Antibody Fv designs against Cyclic-phosphate processing Receiver domain-containing protein

The target is Cyclic-phosphate processing Receiver domain-containing protein: MINVYLDDIRPCPRGFVAARSAEECLLLLTECEVDILSLDYELGFGQPNGLAVVHGLIAANKYPKRIFVHSSSMLGRANMVRDLRAANPAGVEVHDGPMPPSVLREAAEERRDA

The starting Fv, with heavy (HC) and light (LC) chains each numbered sequentially: VH: QVQLQESGPGLVKPSETLSLTCTVSGFSDSTIYYHWVRQAPGKGLEWLGVIDILGRSFYNTPFTSRLTISVDTSKNQFSLKLSSVTAADTAVYYCARQDDSAFAHWGQGTLVTVSS VL: EIVLTQSPDFQSVTPKEKVTITCRASQSIYVSLHWYQQKPDQSPKLLIKHTSVLQSGIPSRFSGSGSGTDFTLTINSLEAEDAATYYCQQGFMSPRTFGQGTKLEIK

Here is the predicted structure of the unmutated complex.
Amino acid sequence: MINVYLDDIRPCPRGFVAARSAEECLLLLTECEVDILSLDYELGFGQPNGLAVVHGLIAANKYPKRIFVHSSSMLGRANMVRDLRAANPAGVEVHDGPMPPSVLREAAEERRDA
Amino acid sequence: QVQLQESGPGLVKPSETLSLTCTVSGFSDSTIYYHWVRQAPGKGLEWLGVIDILGRSFYNTPFTSRLTISVDTSKNQFSLKLSSVTAADTAVYYCARQDDSAFAHWGQGTLVTVSS
Amino acid sequence: EIVLTQSPDFQSVTPKEKVTITCRASQSIYVSLHWYQQKPDQSPKLLIKHTSVLQSGIPSRFSGSGSGTDFTLTINSLEAEDAATYYCQQGFMSPRTFGQGTKLEIK
Repeated sequence: MINVYLDDIRPCPRGFVAARSAEECLLLLTECEVDILSLDYELGFGQPNGLAVVHGLIAANKYPKRIFVHSSSMLGRANMVRDLRAANPAGVEVHDGPMPPSVLREAAEERRDA
Repeated sequence: QVQLQESGPGLVKPSETLSLTCTVSGFSDSTIYYHWVRQAPGKGLEWLGVIDILGRSFYNTPFTSRLTISVDTSKNQFSLKLSSVTAADTAVYYCARQDDSAFAHWGQGTLVTVSS
Repeated sequence: EIVLTQSPDFQSVTPKEKVTITCRASQSIYVSLHWYQQKPDQSPKLLIKHTSVLQSGIPSRFSGSGSGTDFTLTINSLEAEDAATYYCQQGFMSPRTFGQGTKLEIK
């Protein structure tokens, strides 16, 4: 299992694989088993925003175990969380906010063990 | 409270470079995006390009060979240069700041006329 | 490029009437659509972001709805001051695009 961090700018946390675009993120979600996914809404230029990832997950019906939305865009975050919760994927945690320190530490320890 | 102000010459000769500056009250965050939009007389809004405070930019397809957008964070300014202008580039030019995806803050606009 | 097509291009309206302006996107933009008002010789003014979120200071007679490719701006009980040109704009990806505009005039 891997952890994926989708952000066009911010440094990728320890224990995570960076995705710098919606396309890269969806490819990782398709090809890998993902435990933690942390999403941004604004993904830079020449590509769709993070709603494309949310709706890609819904369309494929294949989800990470835990989803966090770390965007500073209040309405972008709210829309992503709303759509994920409306889809109500079984056994999937959806968090309206960034990863807390305990989750970041857990992910960093997983990389050390791998 | 964000305010934007366009400045630059109102008259530019054909084949020359149009150069404008937008002065912004406060750059604060690398996730803030600034846009240029223009409007030819009697026409609709045309998006030109975007820049962030890291200097990363993206231009609308028709302008990729002629347009440069740059930022000077020490002066709270971003600027536009459009080379090889023609009468078709006569327009009101606006700068705008993105807030939560939308363009919540606009400058007052400045008319640039391309004429000999 | 995502093309936005507004309808109608022009409408002459009577005060107190309900006005509906539509915006159709060439592909799904989910809810990433924004609406602007522009009066003559003024900068555009943001009315609604993310399809339906009314901005502070905008009268409650304005509302927005839709998702995917079809979006609507509604003015319930038009006021004379609402005579302006209205633009939709997508925030889904760059290049950002605007609709061609809808001009409202008072009869």

All structures and binding effects here are predictions, and nothing has been measured.

1. The first design changes HC F to G at position 58, removing a CDR-H2 ring that rests on target F45 and G46. Predicted affinity is much lower than at the start. The Fv cannot be placed reliably, which suggests that the starting interface depends on this ring.

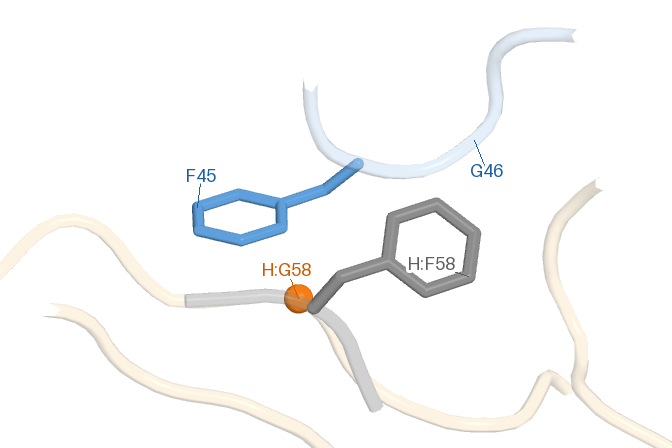
HC F to G at position 58 near target F45 and G46, with the old side chain gray, the new one orange and target residues blue. Here and below, any dashes link polar atoms that lie close in one sampled model; a bond that most other predictions lack is treated as absent in the text.

2. Next come HC Q to R at position 98, LC S to E at 32 and LC Q to E at 55. HC Q98 hydrogen-bonds to target E42, and LC S32 to target Y41 and N49, while LC Q55 has no lasting contact. The calculation favors this design, which becomes the parent. HC R98 forms a salt bridge with target E42, LC E32 keeps the hydrogen bonds while packing against target Y41 and L51, and HC S101 engages Y41 too. Charge pairing and fuller packing may both help, though no replacement is isolated.

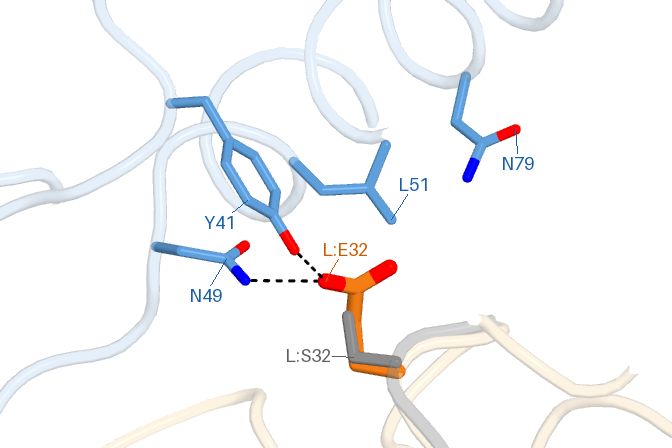
LC S to E at position 32, with target Y41, N49, L51 and N79.

3. This design combines HC R to Q at position 56, HC S to M at 101 and LC V to M at 53. HC R56 pairs with target D8, HC S101 hydrogen-bonds to target Y41 and E42, and LC V53 touches target L75. Computed binding goes down sharply. No dependable complex emerges, though methionine could not supply the serine's hydroxyl bond.

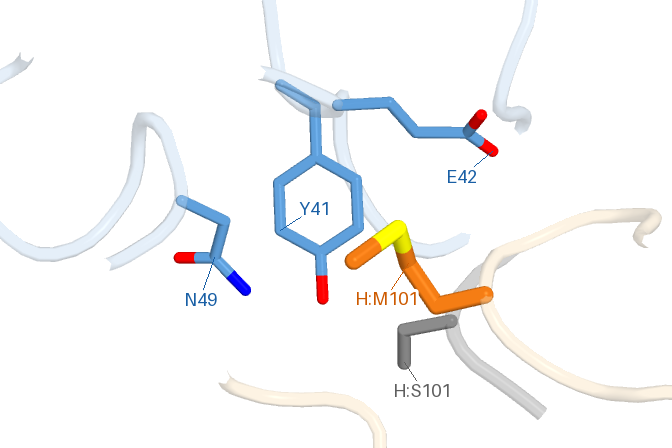
HC S to M at position 101, with target Y41, E42 and N49.

4. The only replacement is HC D to N at position 52, which lies against target F45. Predicted affinity is higher, making this the parent. The asparagine also reaches target I9, while HC R56 loses its salt bridge to target D8. A neutral amide probably costs less than a carboxylate to bury beside hydrophobic side chains.

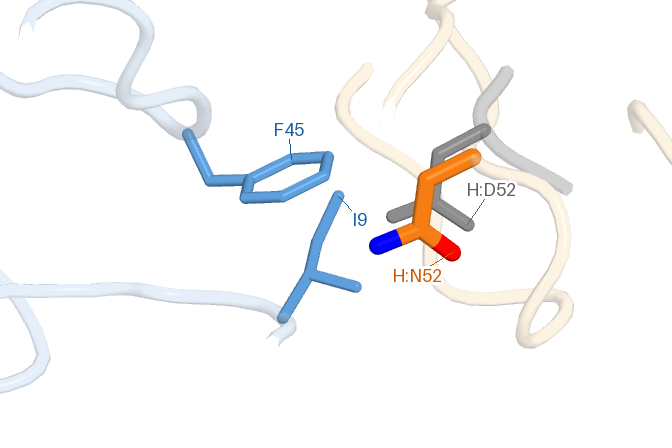
HC D to N at position 52, beside target I9 and F45.

5. HC Y to L at position 33 accompanies HC D to I at 99 and LC F to Y at 92. HC Y33 contacts target D8, I9 and E42, HC D99 grazes target E42, and LC F92 meets target P48, N49 and A52. The design is strongly disfavored by the calculation. Its placement is uncertain, but losing the tyrosine's hydrogen bonds is one plausible cost.

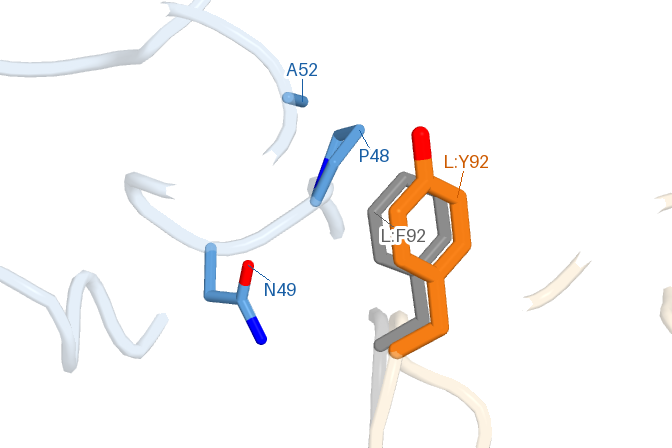
LC F to Y at position 92, with target P48, N49 and A52.

6. Here HC N to V at position 52 joins LC E to L at 32 and LC K to L at 49. HC N52 touches target I9 and F45, LC E32 bonds to target Y41 and N49, and LC K49 leans on target L75. Computed binding goes down steeply, with no well-defined complex. Trading polar groups for hydrocarbon may leave target hydrogen-bond partners unsatisfied.

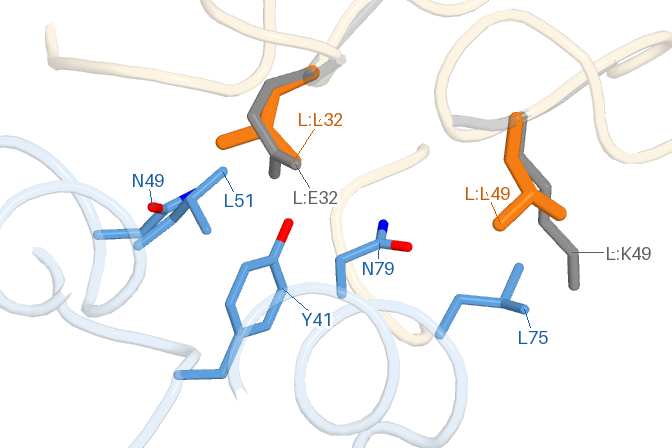
LC E to L at position 32 and K to L at 49, overlaid on the parent's pose near target Y41, N49 and L75.

7. The replacements are HC T to Y at position 31, LC Y to S at 30 and LC K to M at 49. The old residues touch target R10, the L51 and H55 pair, and L75, respectively. Predicted affinity is far lower. LC M49 keeps its contact, but HC Y31 finds no stable partner and LC S30 scarcely reaches the helix, so lost packing is a likely cause.

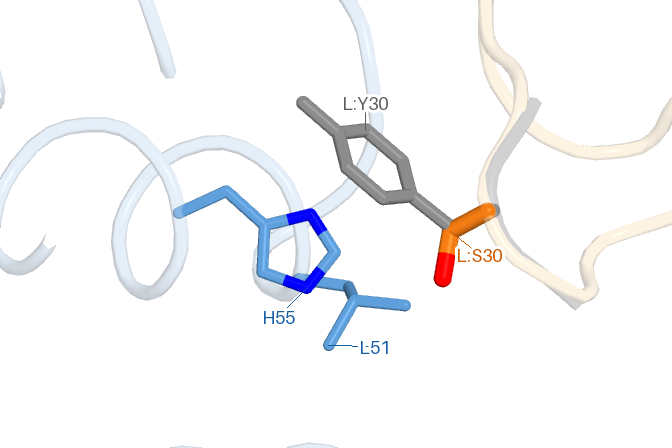
LC Y to S at position 30, with target L51 and H55.

8. This design makes HC T to D at position 31, HC S to T at 101 and LC S to L at 94. HC T31 meets target R10, HC S101 bonds to target Y41 and E42, and LC S94 brushes target G44, G46 and Q47. The calculation heavily disfavors it. Without a reliable structure, crowding where the serines sat is only a guess.

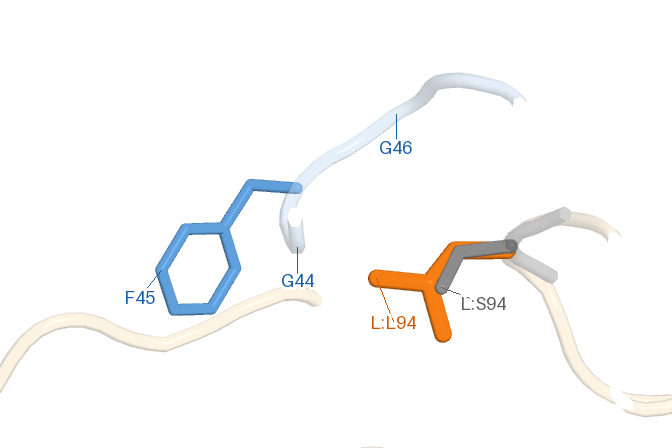
LC S to L at position 94, beside target G44, F45 and G46.

9. HC S to W at position 30 comes with LC H to N at 50 and LC V to M at 53. HC S30 skims target I9, both LC residues rest on target L75, and LC H50 also engages target Y41 and N79. Computed binding goes down markedly. The binding mode is unresolved, so the contacts cannot assign a cause.

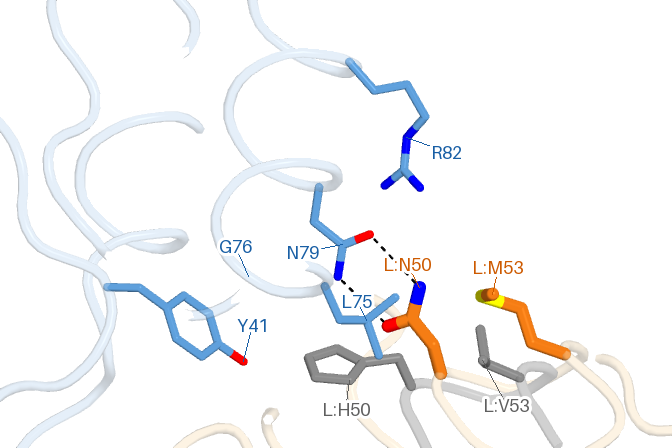
LC H to N at position 50 and V to M at 53, near target Y41, L75 and N79.

10. Three aromatics change: HC Y to L at position 33, HC F to L at 58 and LC Y to F at 30. HC Y33 bonds to target D8 and E42, HC F58 covers target F45 and G46, and LC Y30 covers target L51 and H55. Predicted affinity is much lower. Both leucines pack only against target F45, and LC F30 retains only target H55. Lost hydrogen bonds and thinner packing could each contribute.

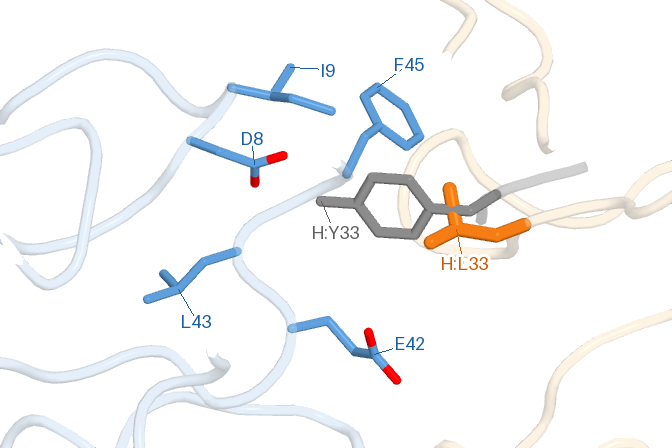
HC Y to L at position 33, with target D8, I9, E42 and F45.

11. HC F to G at position 58 returns on the current parent, again taking the ring off target F45 and G46. Computed binding is essentially unchanged, and the parent stays. HC W47, LC S94 and LC P95 now close around target F45, apparently compensating for the ring. The cost of this replacement thus depends on the surrounding sequence.

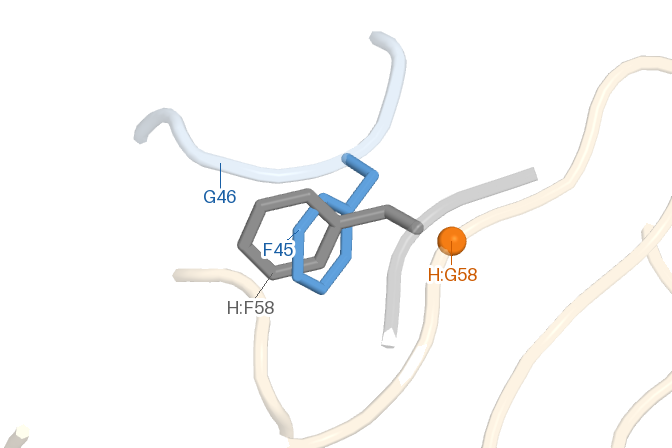
HC F to G at position 58, beside target F45 and G46.

12. This design has HC F to L at position 58, HC R to Q at 98 and LC S to G at 94. HC F58 and LC S94 border the target's F45 loop, while HC R98 pairs with target E42 and bonds to the L43 backbone. It is strongly disfavored by the calculation. HC L58 preserves the packing and LC G94 gains a backbone bond to target Q47, but HC Q98 offers target E42 only a hydrogen bond. The missing salt bridge is the leading suspect.

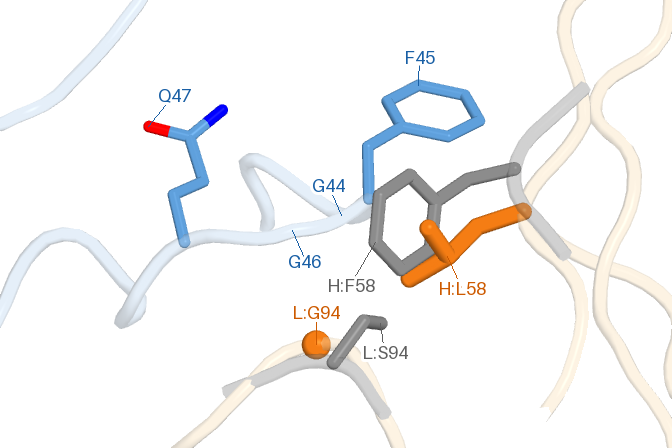
HC F to L at position 58 and LC S to G at 94, along target G44 to Q47.

13. All the replacements are in HC: Y to L at position 33, R to P at 56 and S to R at 57. The tyrosine contacts target D8, I9 and E42, and the other two lie by target F45. Predicted affinity is far lower. Positions 56 and 57 keep their contacts, whereas HC L33 packs only against target F45. Lost polar bonds again seem relevant, although proline may also strain the loop.

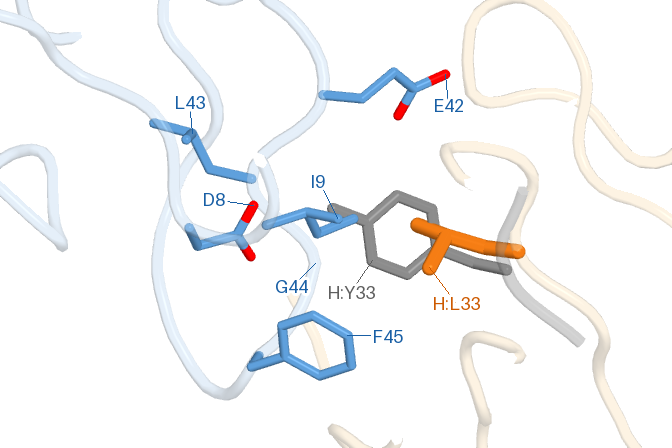
HC Y to L at position 33, near target D8, I9 and E42 to F45.

14. HC S to T at position 57 alters a residue that only grazes target F45. Computed binding holds about level, and the parent is retained. Threonine's contact is equally marginal, so its extra methyl presumably has little to work with.

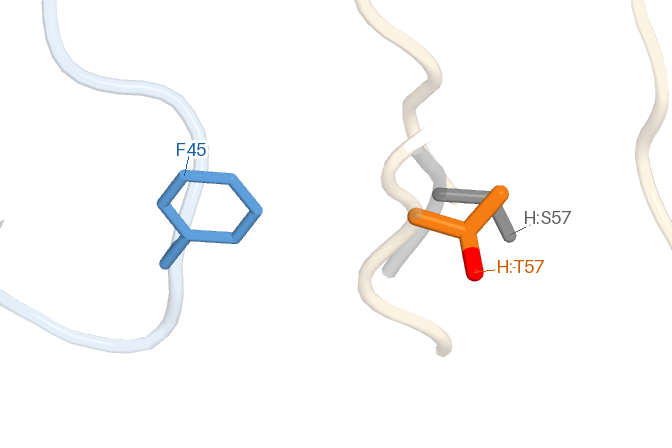
HC S to T at position 57, near target F45.

15. HC Y to R at position 33 is combined with HC F to G at 58 and LC R to E at 96. HC Y33 bonds to target D8 and E42, HC F58 covers target F45 and G46, and LC R96 brushes target E42 and L43. Computed binding goes up, and this becomes the parent. HC R33 forms a salt bridge with target D8 and lies against E42, while HC W47 and LC S94 take up target F45. LC E96 has no persistent target contact. Arginine plausibly suits this acidic patch, but its effect is not isolated.

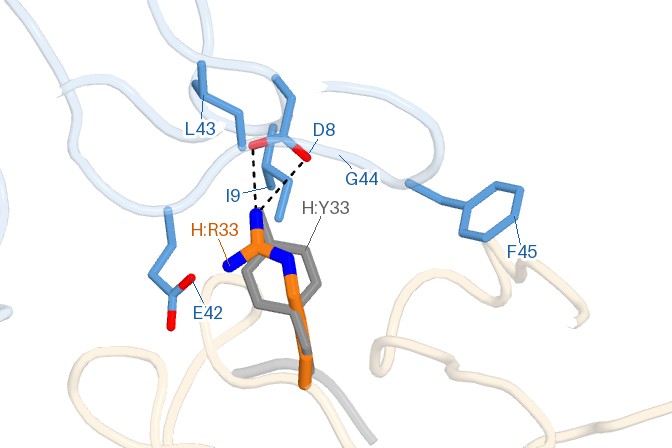
HC Y to R at position 33, with target D8, I9, E42 and F45.

16. LC S to G at position 94 trims a residue that now packs against target F45 and shares a backbone hydrogen bond with target Q47. The calculation disfavors it. Both contacts fade, as does the bond from LC G91 to target N49, perhaps because glycine loosens CDR-L3.

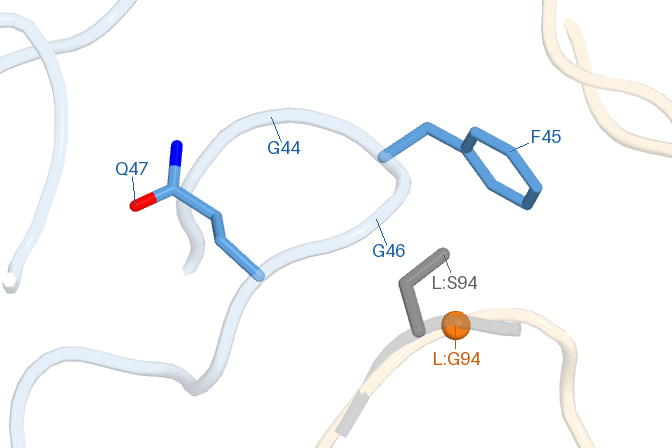
LC S to G at position 94, along target G44 to Q47.

17. HC G to F at position 58 restores the ring where glycine hardly reaches target F45. Predicted affinity is lower. The ring regains target F45 and G46, and HC R33 adds contacts, but HC W47 leaves target F45, HC R98 loses packing with target E42, and LC G91 loses its bond to target N49. In this parent, the ring seems to compete with a better arrangement.

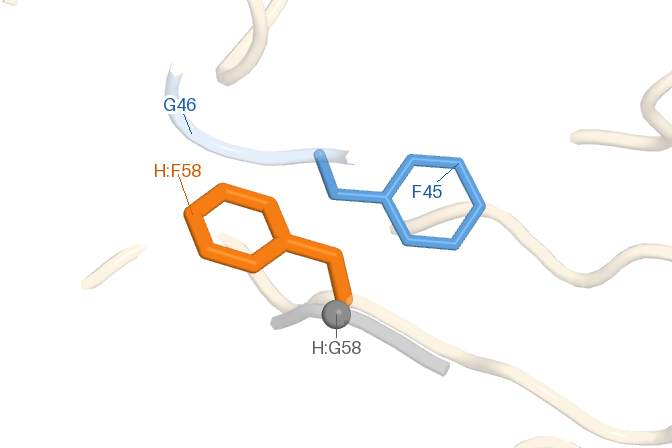
HC G to F at position 58, with target F45 and G46.

18. This design makes HC D to E at position 100, LC M to K at 93 and LC S to A at 94. HC D100 bonds to the backbone of target M74, L75 and G76, LC M93 rests on target Q47 and P48, and LC S94 meets target F45 and Q47. Computed binding goes down substantially. HC E100 trades the bond to target G76 for one to S73, LC K93 keeps its packing, and LC A94 loses the bond to target Q47. Disturbed backbone hydrogen bonding may be responsible.

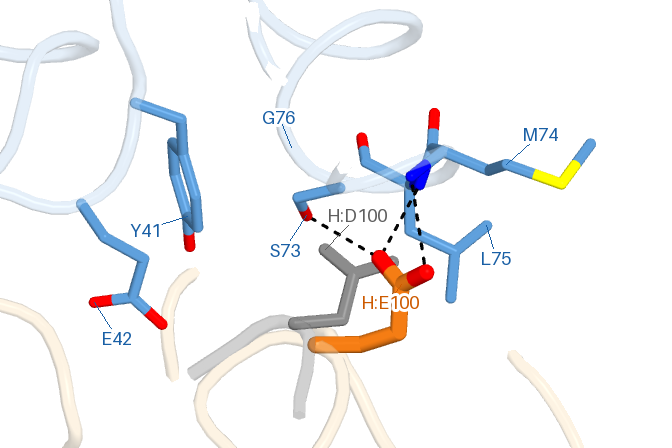
HC D to E at position 100, near target S73, M74, L75 and G76.

Design 15 is the best overall, with a confidently modelled interface and much higher predicted affinity than the start. It carries the replacements HC R33, N52, G58 and R98, and LC E32, E55 and E96: VH: QVQLQESGPGLVKPSETLSLTCTVSGFSDSTIRYHWVRQAPGKGLEWLGVINILGRSGYNTPFTSRLTISVDTSKNQFSLKLSSVTAADTAVYYCARRDDSAFAHWGQGTLVTVSS VL: EIVLTQSPDFQSVTPKEKVTITCRASQSIYVELHWYQQKPDQSPKLLIKHTSVLESGIPSRFSGSGSGTDFTLTINSLEAEDAATYYCQQGFMSPETFGQGTKLEIK

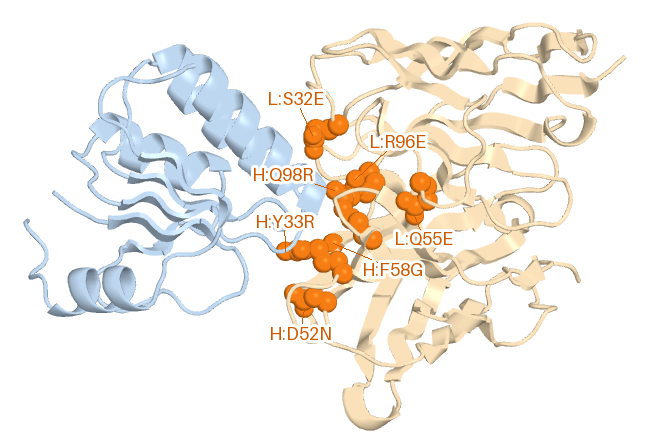
The final complex, with the target pale blue, the binder pale orange and side chains that differ from the start as orange spheres.

The predictions favor arginines at HC 33 and 98 facing target D8 and E42, and glutamate at LC 32 bonding to target Y41 and N49, although each arrives with other replacements. Single replacements support neutral asparagine over aspartate at HC 52, and serine over glycine at LC 94. Glycine at HC 58 is favored only in the final background, where HC W47 and V50 and LC S94 and P95 surround target F45.

The favored design also keeps short polar side chains at HC 100 and 101, and rings at LC 30, 50 and 92 against the target's helices. Combined replacements suggest, less firmly, avoiding leucine at HC 33 or LC 32, extra bulk at HC 100 or 101, and loss of the charge at HC 98.